Substitutions in a nanobody designed against a bacterial DUF4440 domain-containing protein

The target was a bacterial DUF4440 domain-containing protein.

Target sequence: MELTQYTDEQLWEIGNALMDNLMQASTEIDHQSHVQDFTQRLSDIVQPEYFERVVKKYQQEKGLFTARTPVDIFRRESSVAFVWKQGFSLAKGEFVAEMVMMKVDGRWLVDHAAVF

Starting nanobody, numbered sequentially rather than by an antibody scheme: EVQLVESGGGVVQPGGSLRLSCAASGFAFGVFNMHWVRQAPGKGPEWVSSINRFMSTKLYADSVKGRFTISRDNSKNTLYLQMNSLRPEDTALYYCARTRPGYNRDIRDARYIDYSSQGTLVTVSS

Computed backbone of the complex, before any changes:
């Protein structure tokens, strides 16, 4: 199984880099950079108009992303899921950040990302 | 008013340790990338370490890798630098700095530093 060649540390490093990018691009309201590592399926869902509505809403209600603290990693047959605790600048309490990545043609792509 | 106030400097023998603190106030600390910079006598500023706002990335200058550890505590609005195995060449004025929100794809990009502290002196000598 291709995933067995990776340690948890290696997978966390990859997942954090993908999540850092899509979150920073969200802060800048930069759709192209936000979806740069998305699967085609996720890119089809996260179109520019939808992206802008989601970003403007969360920024108005909760502010900007702050600390993202690892909670756990879940290995599937062909994908890896991550869960973090997520902070925001204008909201109290802890939120859930989750992401799923999979390797497609030698490249790690994001197939799911959400914060709630 | 934006403030960054550092502490923890002093005189230490080679091989010793110090922990610097940088207390922040007057701004939303948790949304800024934070940095440590040092300036040795008669030299220009040298980047030492950075930590991003997500706390997912910590970077170090090659000269301090394995000896220094950056961290932050957003509940206390405080940035830290743990300095171990200190050497005479680590002698410098150490100060902390922030990078403006929304501009930093490369955490080390000094063009986006918009505020820095006064500095605390670290002297490593017998």

Nothing was measured in the laboratory: all structures were computed, and each effect was judged from the predicted interface.

The first mutant, N52W, replaced the binder's Asn52, which formed a hydrogen bond with target Asp20. Predicted binding was greatly reduced relative to the starting design. The mutant could not be placed reliably on the target, probably because a bulky indole could neither fit the site nor reproduce the small amide's bond.

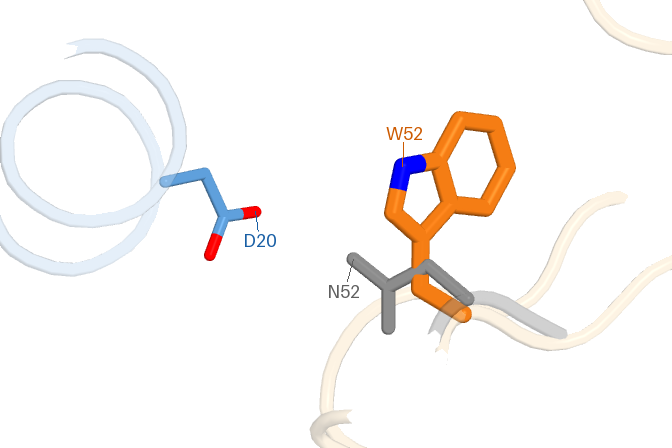
N52W laid onto the earlier pose near target Asp20, with the old side chain in gray, the new one in orange and the target in blue. Dashes in these pictures mark polar contacts in a single prediction; some don't hold up in repeat predictions, and the text doesn't count them.

F54A removed the ring of binder Phe54, which lay against target Asp20, Met23, Phe65 and Arg68 and shared a main-chain hydrogen bond with Arg68. This was predicted to diminish binding sharply. No dependable pose emerged, suggesting that the ring's broad nonpolar surface helped anchor the nanobody.

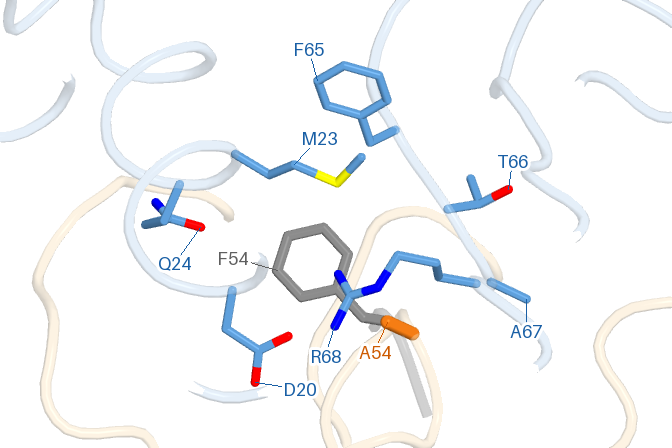
F54A laid onto the earlier pose, with target residues including Asp20, Met23, Phe65 and Arg68.

Binder Arg105, which rested on target Gln24 and formed a salt bridge with Glu28, was altered in R105L. A large reduction in predicted binding followed, and the arrangement of the complex became uncertain. Leucine presumably lacked both the reach and the charge to engage this acidic part of the target.

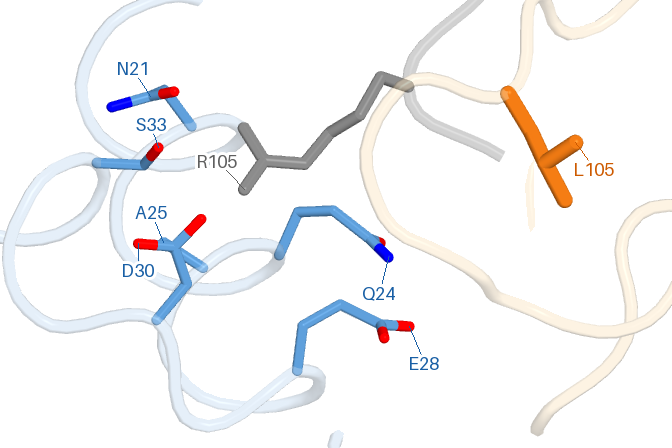
R105L with target Asn21, Gln24, Ala25, Glu28, Asp30 and Ser33.

S56Y changed binder Ser56, which touched target Asn16 and was hydrogen-bonded to Asp20. Predicted binding fell far below that of the start. The mutant had no well-defined pose, and a likely cause was that tyrosine carried its hydroxyl too far out, on a ring too large to sit beside the target helix.

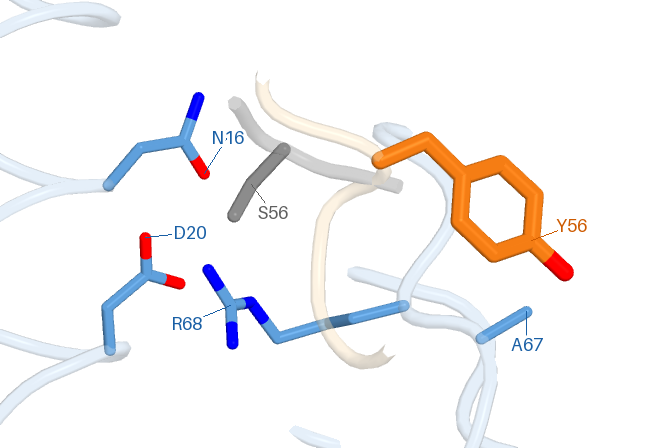
S56Y superposed on the earlier pose, with target Asn16, Asp20, Ala67 and Arg68.

R53L replaced binder Arg53, which packed against target Thr27 and made hydrogen bonds to Gln24, Thr27 and the backbone of Phe65, besides a main-chain bond with Ala67. Predicted binding was improved, and this mutant became the best design so far. Leu53 gave up those contacts and packed against target Thr66, while binder Phe54 lost contact with target Phe65. The contacts alone did not explain the gain, although a compact nonpolar side chain may have been less costly to bury than a flexible, charged one.

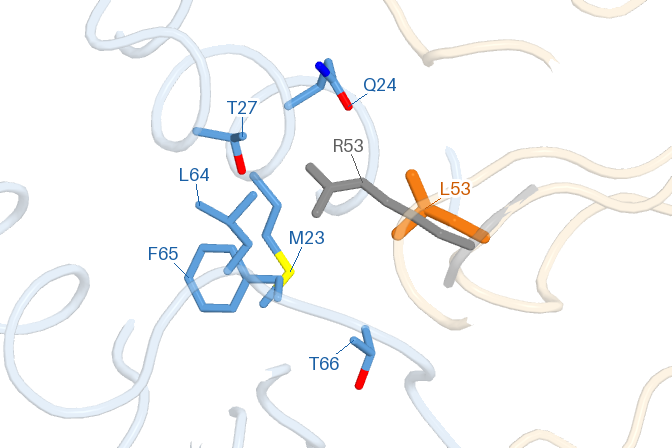
R53L with target Met23, Gln24, Thr27, Leu64, Phe65 and Thr66.

On the R53L background, G30L added a side chain to binder Gly30, which only grazed target Thr66. The substitution greatly reduced predicted binding. Leu30 nevertheless contacted target Thr66 and Ser89, and binder Thr57 gained a hydrogen bond to target Asp20. These additions could not account for the loss; the loop may have needed the backbone freedom of glycine.

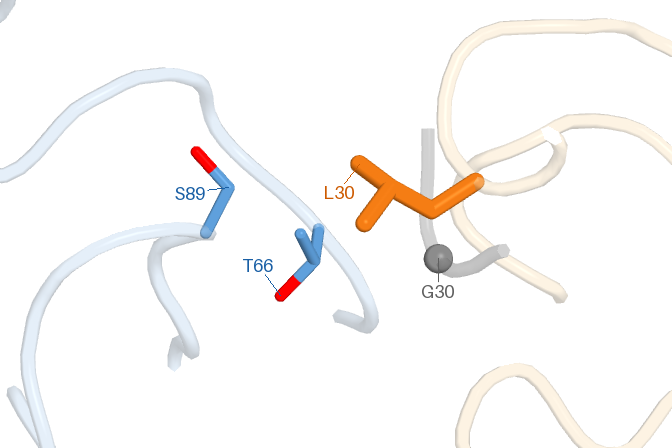
G30L beside target Thr66 and Ser89.

S56N exchanged the hydroxyl of binder Ser56, the residue contacting target Asn16 and Asp20, for an amide. Binding was predicted to be much weaker than with R53L alone, and no reliable complex was obtained. Hydrogen-bonding ability was apparently insufficient when it came with even a modest increase in size.

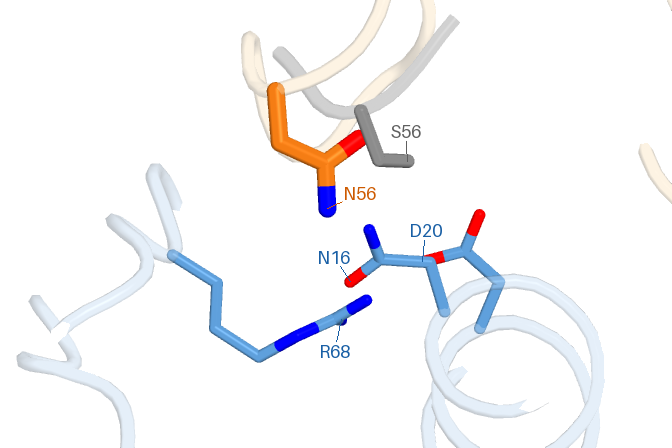
S56N with target Asn16, Asp20 and Arg68.

S56A removed only the hydroxyl from the same serine, which bonded to target Asp20 and lay against Asn16. Predicted binding was again greatly reduced. Ala56 still touched Asn16 but made no bond to Asp20, and a bond gained between binder Thr57 and that aspartate did not compensate. This pointed to the serine hydroxyl itself as important.

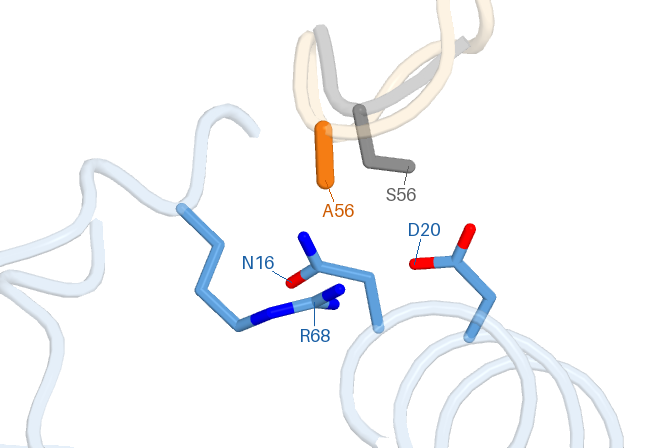
S56A with target Asn16, Asp20 and Arg68.

In the best design so far, binder Tyr103 packed against target Asn21 and Ser33, was hydrogen-bonded to Gln36 and bonded through its backbone to Glu28. Its substitution in Y103E was predicted to diminish binding. Glu103 kept no persistent contact with the target, possibly because it was shorter and its negative charge was repelled by target Glu28 and Asp30.

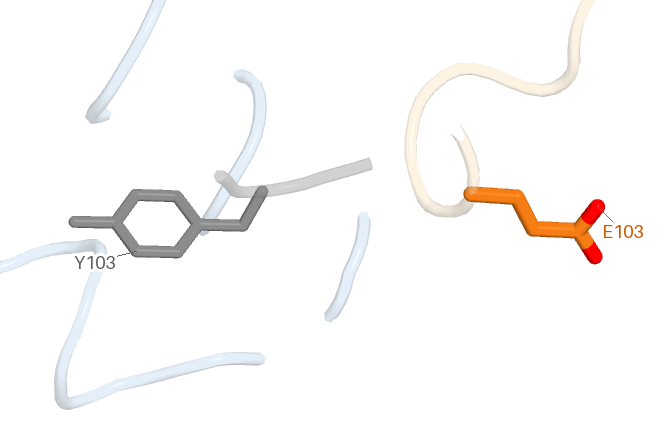
Y103E, with the previous binder laid onto the new pose.

G30K placed lysine at binder position 30, where glycine made only glancing contact with target Thr66. Predicted binding was reduced. Lys30 lay against target Thr66 and Ser89, and binder Arg105 gained salt bridges to target Glu28 and Asp30, but binder Val31 and Tyr103 lost their packing on target Leu64 and Ser33, respectively. As with leucine, a side chain here may have disturbed a loop shape that glycine allowed.

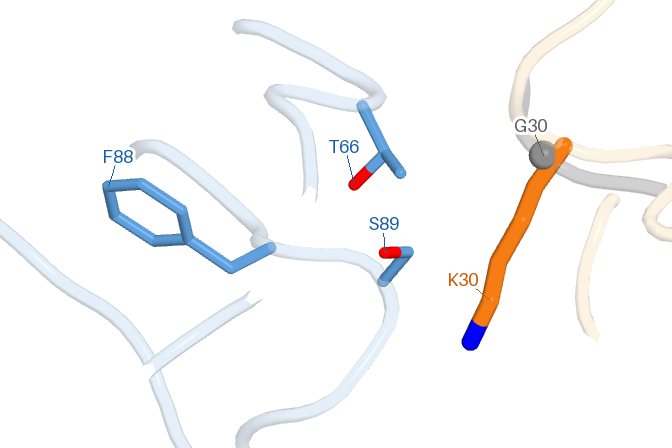
G30K beside target Thr66, Phe88 and Ser89.

F54K introduced a charge at binder Phe54, which at this stage contacted target Asp20, Met23 and Arg68 and retained its main-chain bond to Arg68. The result was a steep drop in predicted binding, with no trustworthy placement of the nanobody. Lysine might in principle have paired with Asp20, but this mutant and F54A together suggested that the site favored a broad hydrophobic ring.

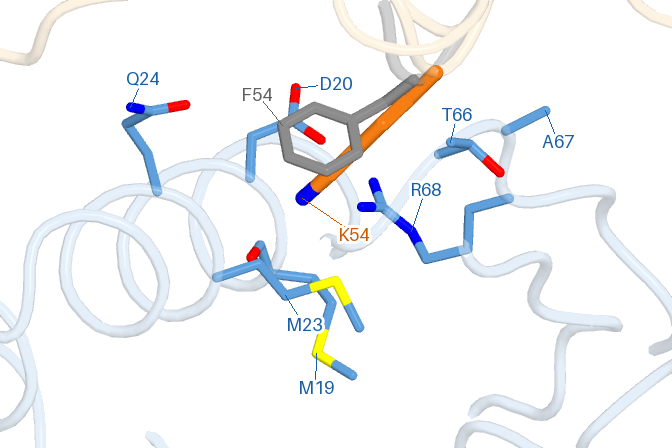
F54K laid onto the earlier pose, with target residues including Met19, Asp20, Met23 and Arg68.

N52Y put a phenol ring in place of the binder amide that bonded to target Asp20. It was predicted to diminish binding severely, and the pose was left unresolved. Like tryptophan, tyrosine could donate a hydrogen bond but was probably too large to do so from this position.

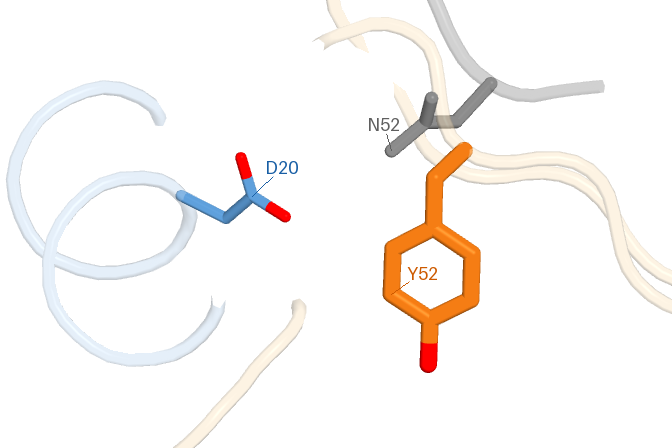
N52Y beside target Asp20.

S56G removed the side chain of binder Ser56, the partner of target Asn16 and Asp20. Predicted binding was reduced by a wide margin. Gly56 made no lasting target contact and the nanobody shifted: its Met55 moved from target Ala67 to Asn16 and Pro70, and its Tyr103 left target Ser33. The serine therefore seemed to help hold the loop in register.

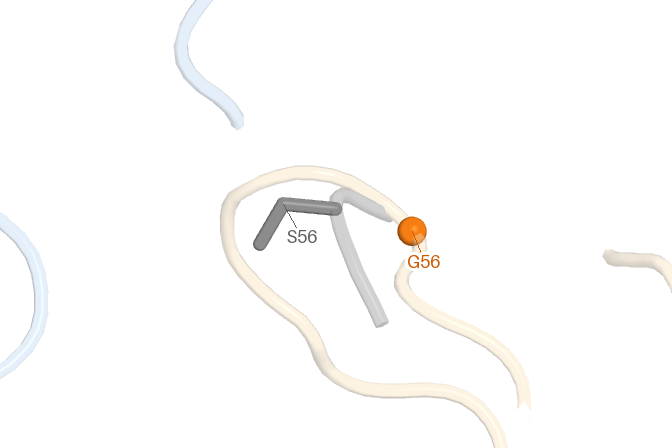
S56G, with the previous binder superposed on the new pose.

Y103R replaced the binder tyrosine that contacted target Asn21, Glu28, Ser33 and Gln36. This substitution was predicted to boost binding and was carried forward with R53L. Arg103 formed hydrogen bonds to target Asn21 and Ser33, packed against Gln24, Ala25 and Ser33, and kept the backbone bond to Glu28. Its long chain probably suited the helical surface while bringing hydrogen-bond donors to polar partners, and its positive charge may have complemented the nearby acidic residues.

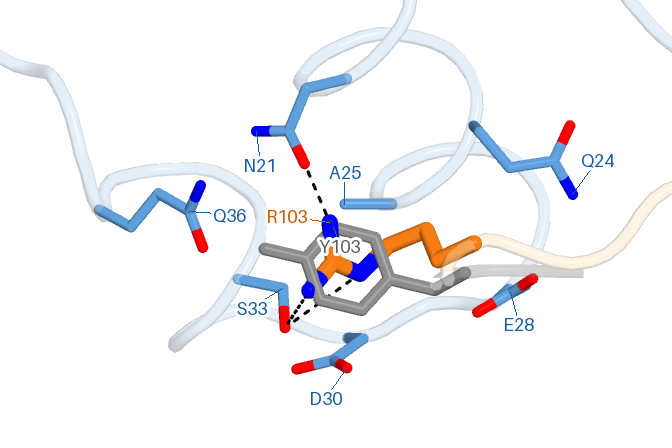
Y103R with target Asn21, Gln24, Ala25, Glu28, Asp30, Ser33 and Gln36.

R103F then exchanged that arginine, with its bonds to target Asn21, Glu28 and Ser33 and its packing along Gln24 and Ala25, for a nonpolar ring. Relative to R53L/Y103R, predicted binding was reduced. Phe103 found no stable contact with the target. Since tyrosine and arginine engaged this site whereas glutamate and phenylalanine did not, it appeared to call for a long side chain able to donate hydrogen bonds.

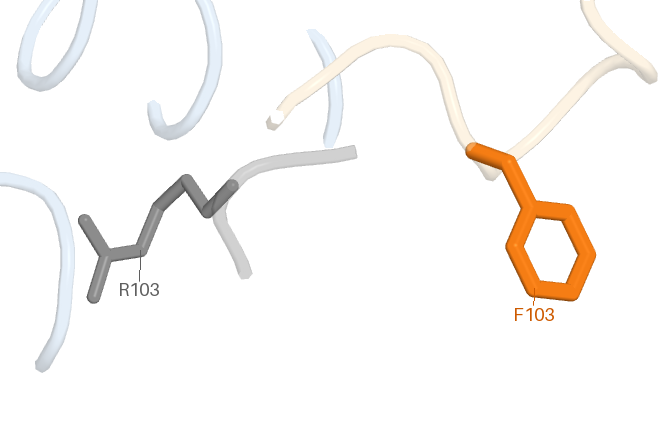
R103F, with the previous binder laid onto the new pose.

Binder Pro101, which lightly brushed target Gln24, was changed in P101L. The mutant showed lower predicted binding than the best design so far. Leu101 had no consistent target contact, and although binder Phe54 gained packing on target Arg68, binder Arg103 lost its bond to target Asn21 and its packing on Gln24 and Ala25. The rigid proline may have acted indirectly, shaping the loop that presented Arg103.

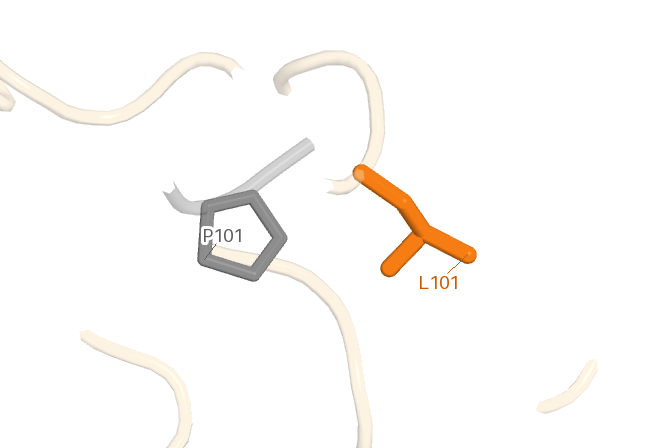
P101L, with the previous binder overlaid on the new pose.

G102Q added an amide side chain to binder Gly102, which made marginal contact with target Gln24 and Glu28. Predicted binding improved, making R53L/G102Q/Y103R the best design so far. Gln102 likewise only skimmed those residues; elsewhere, binder Phe54 gained packing on target Arg68 and binder Leu53 lost contact with target Thr66. The contacts offered no clear explanation, though replacing glycine may have steadied the loop.

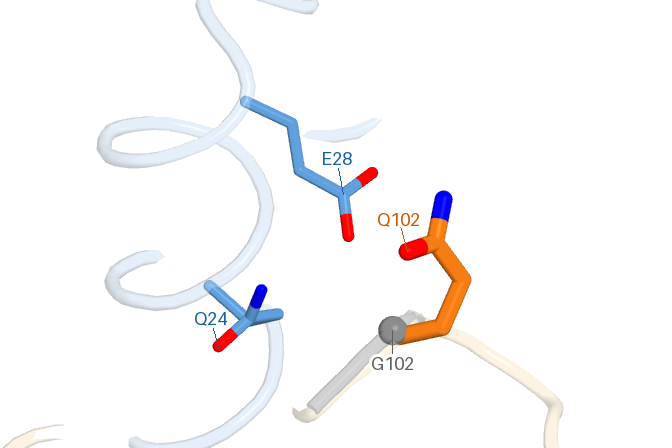
G102Q beside target Gln24 and Glu28.

On this background, S56K substituted lysine for the binder serine that touched target Asn16 and bonded to Asp20. Predicted binding was strongly diminished, and the mutant could not be positioned with confidence. Despite a charge complementary to Asp20, lysine was probably too long for the site, in keeping with the tyrosine and asparagine mutants.

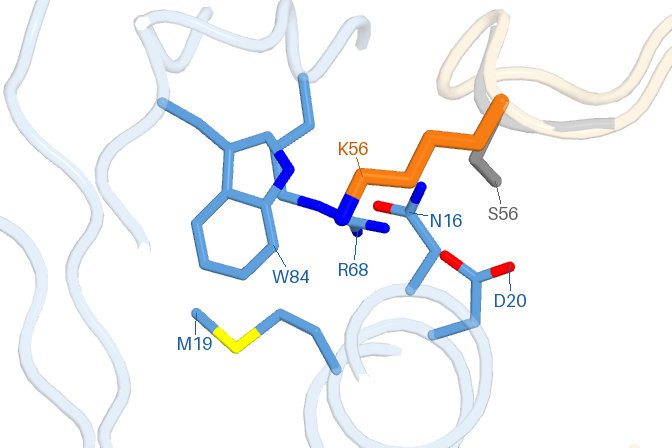
S56K laid onto the earlier pose, with target Asn16, Met19, Asp20, Arg68 and Trp84.

The best design overall was R53L/G102Q/Y103R, which had a confidently modelled interface and greatly improved predicted binding relative to the start.

Final sequence: EVQLVESGGGVVQPGGSLRLSCAASGFAFGVFNMHWVRQAPGKGPEWVSSINLFMSTKLYADSVKGRFTISRDNSKNTLYLQMNSLRPEDTALYYCARTRPQRNRDIRDARYIDYSSQGTLVTVSS

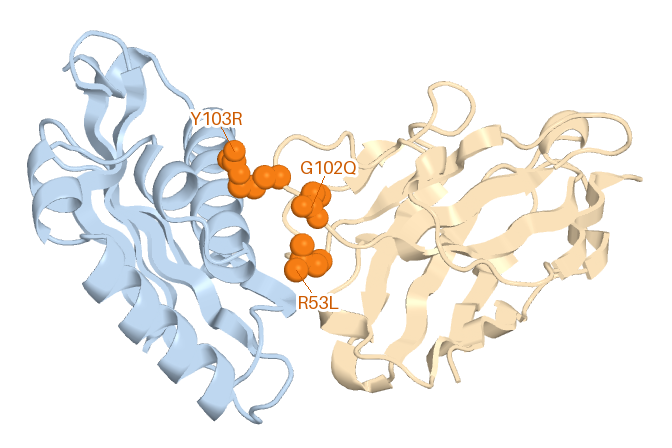
The whole final complex, with the target in pale blue, the binder in pale orange and the side chains that differ from the start as orange spheres.

Taken together, the predictions favored a binder with two main points of attachment. The first centered on target Asp20 and called for an aromatic ring at binder position 54, lying against target Asp20, Met23 and Arg68, and a small hydroxyl-bearing residue at 56, where serine far outperformed every larger or smaller replacement tested. Asparagine was preferred to bulky rings at 52, although its bond to Asp20 was not among the final contacts, and leucine was preferred to arginine at 53. Binder Val31 and Met55 supplied nonpolar packing on target Leu64 and Ala67 but were not varied.

The second was binder position 103, where the predictions favored a long, positively charged hydrogen-bond donor over an acidic or purely nonpolar residue. In the final model, Arg103 bonded to target Asn21, Ser33 and Gln36, lay along Gln24 and Ala25, and reached Glu28 through its backbone. Beside it, proline was preferred to leucine at 101 and glutamine to glycine at 102. Leucine in place of binder Arg105 was strongly disfavored in the starting design, even though that arginine was not a main contact in the final one. The predictions also argued against replacing binder Gly30, where both leucine and lysine added target contacts yet reduced predicted binding.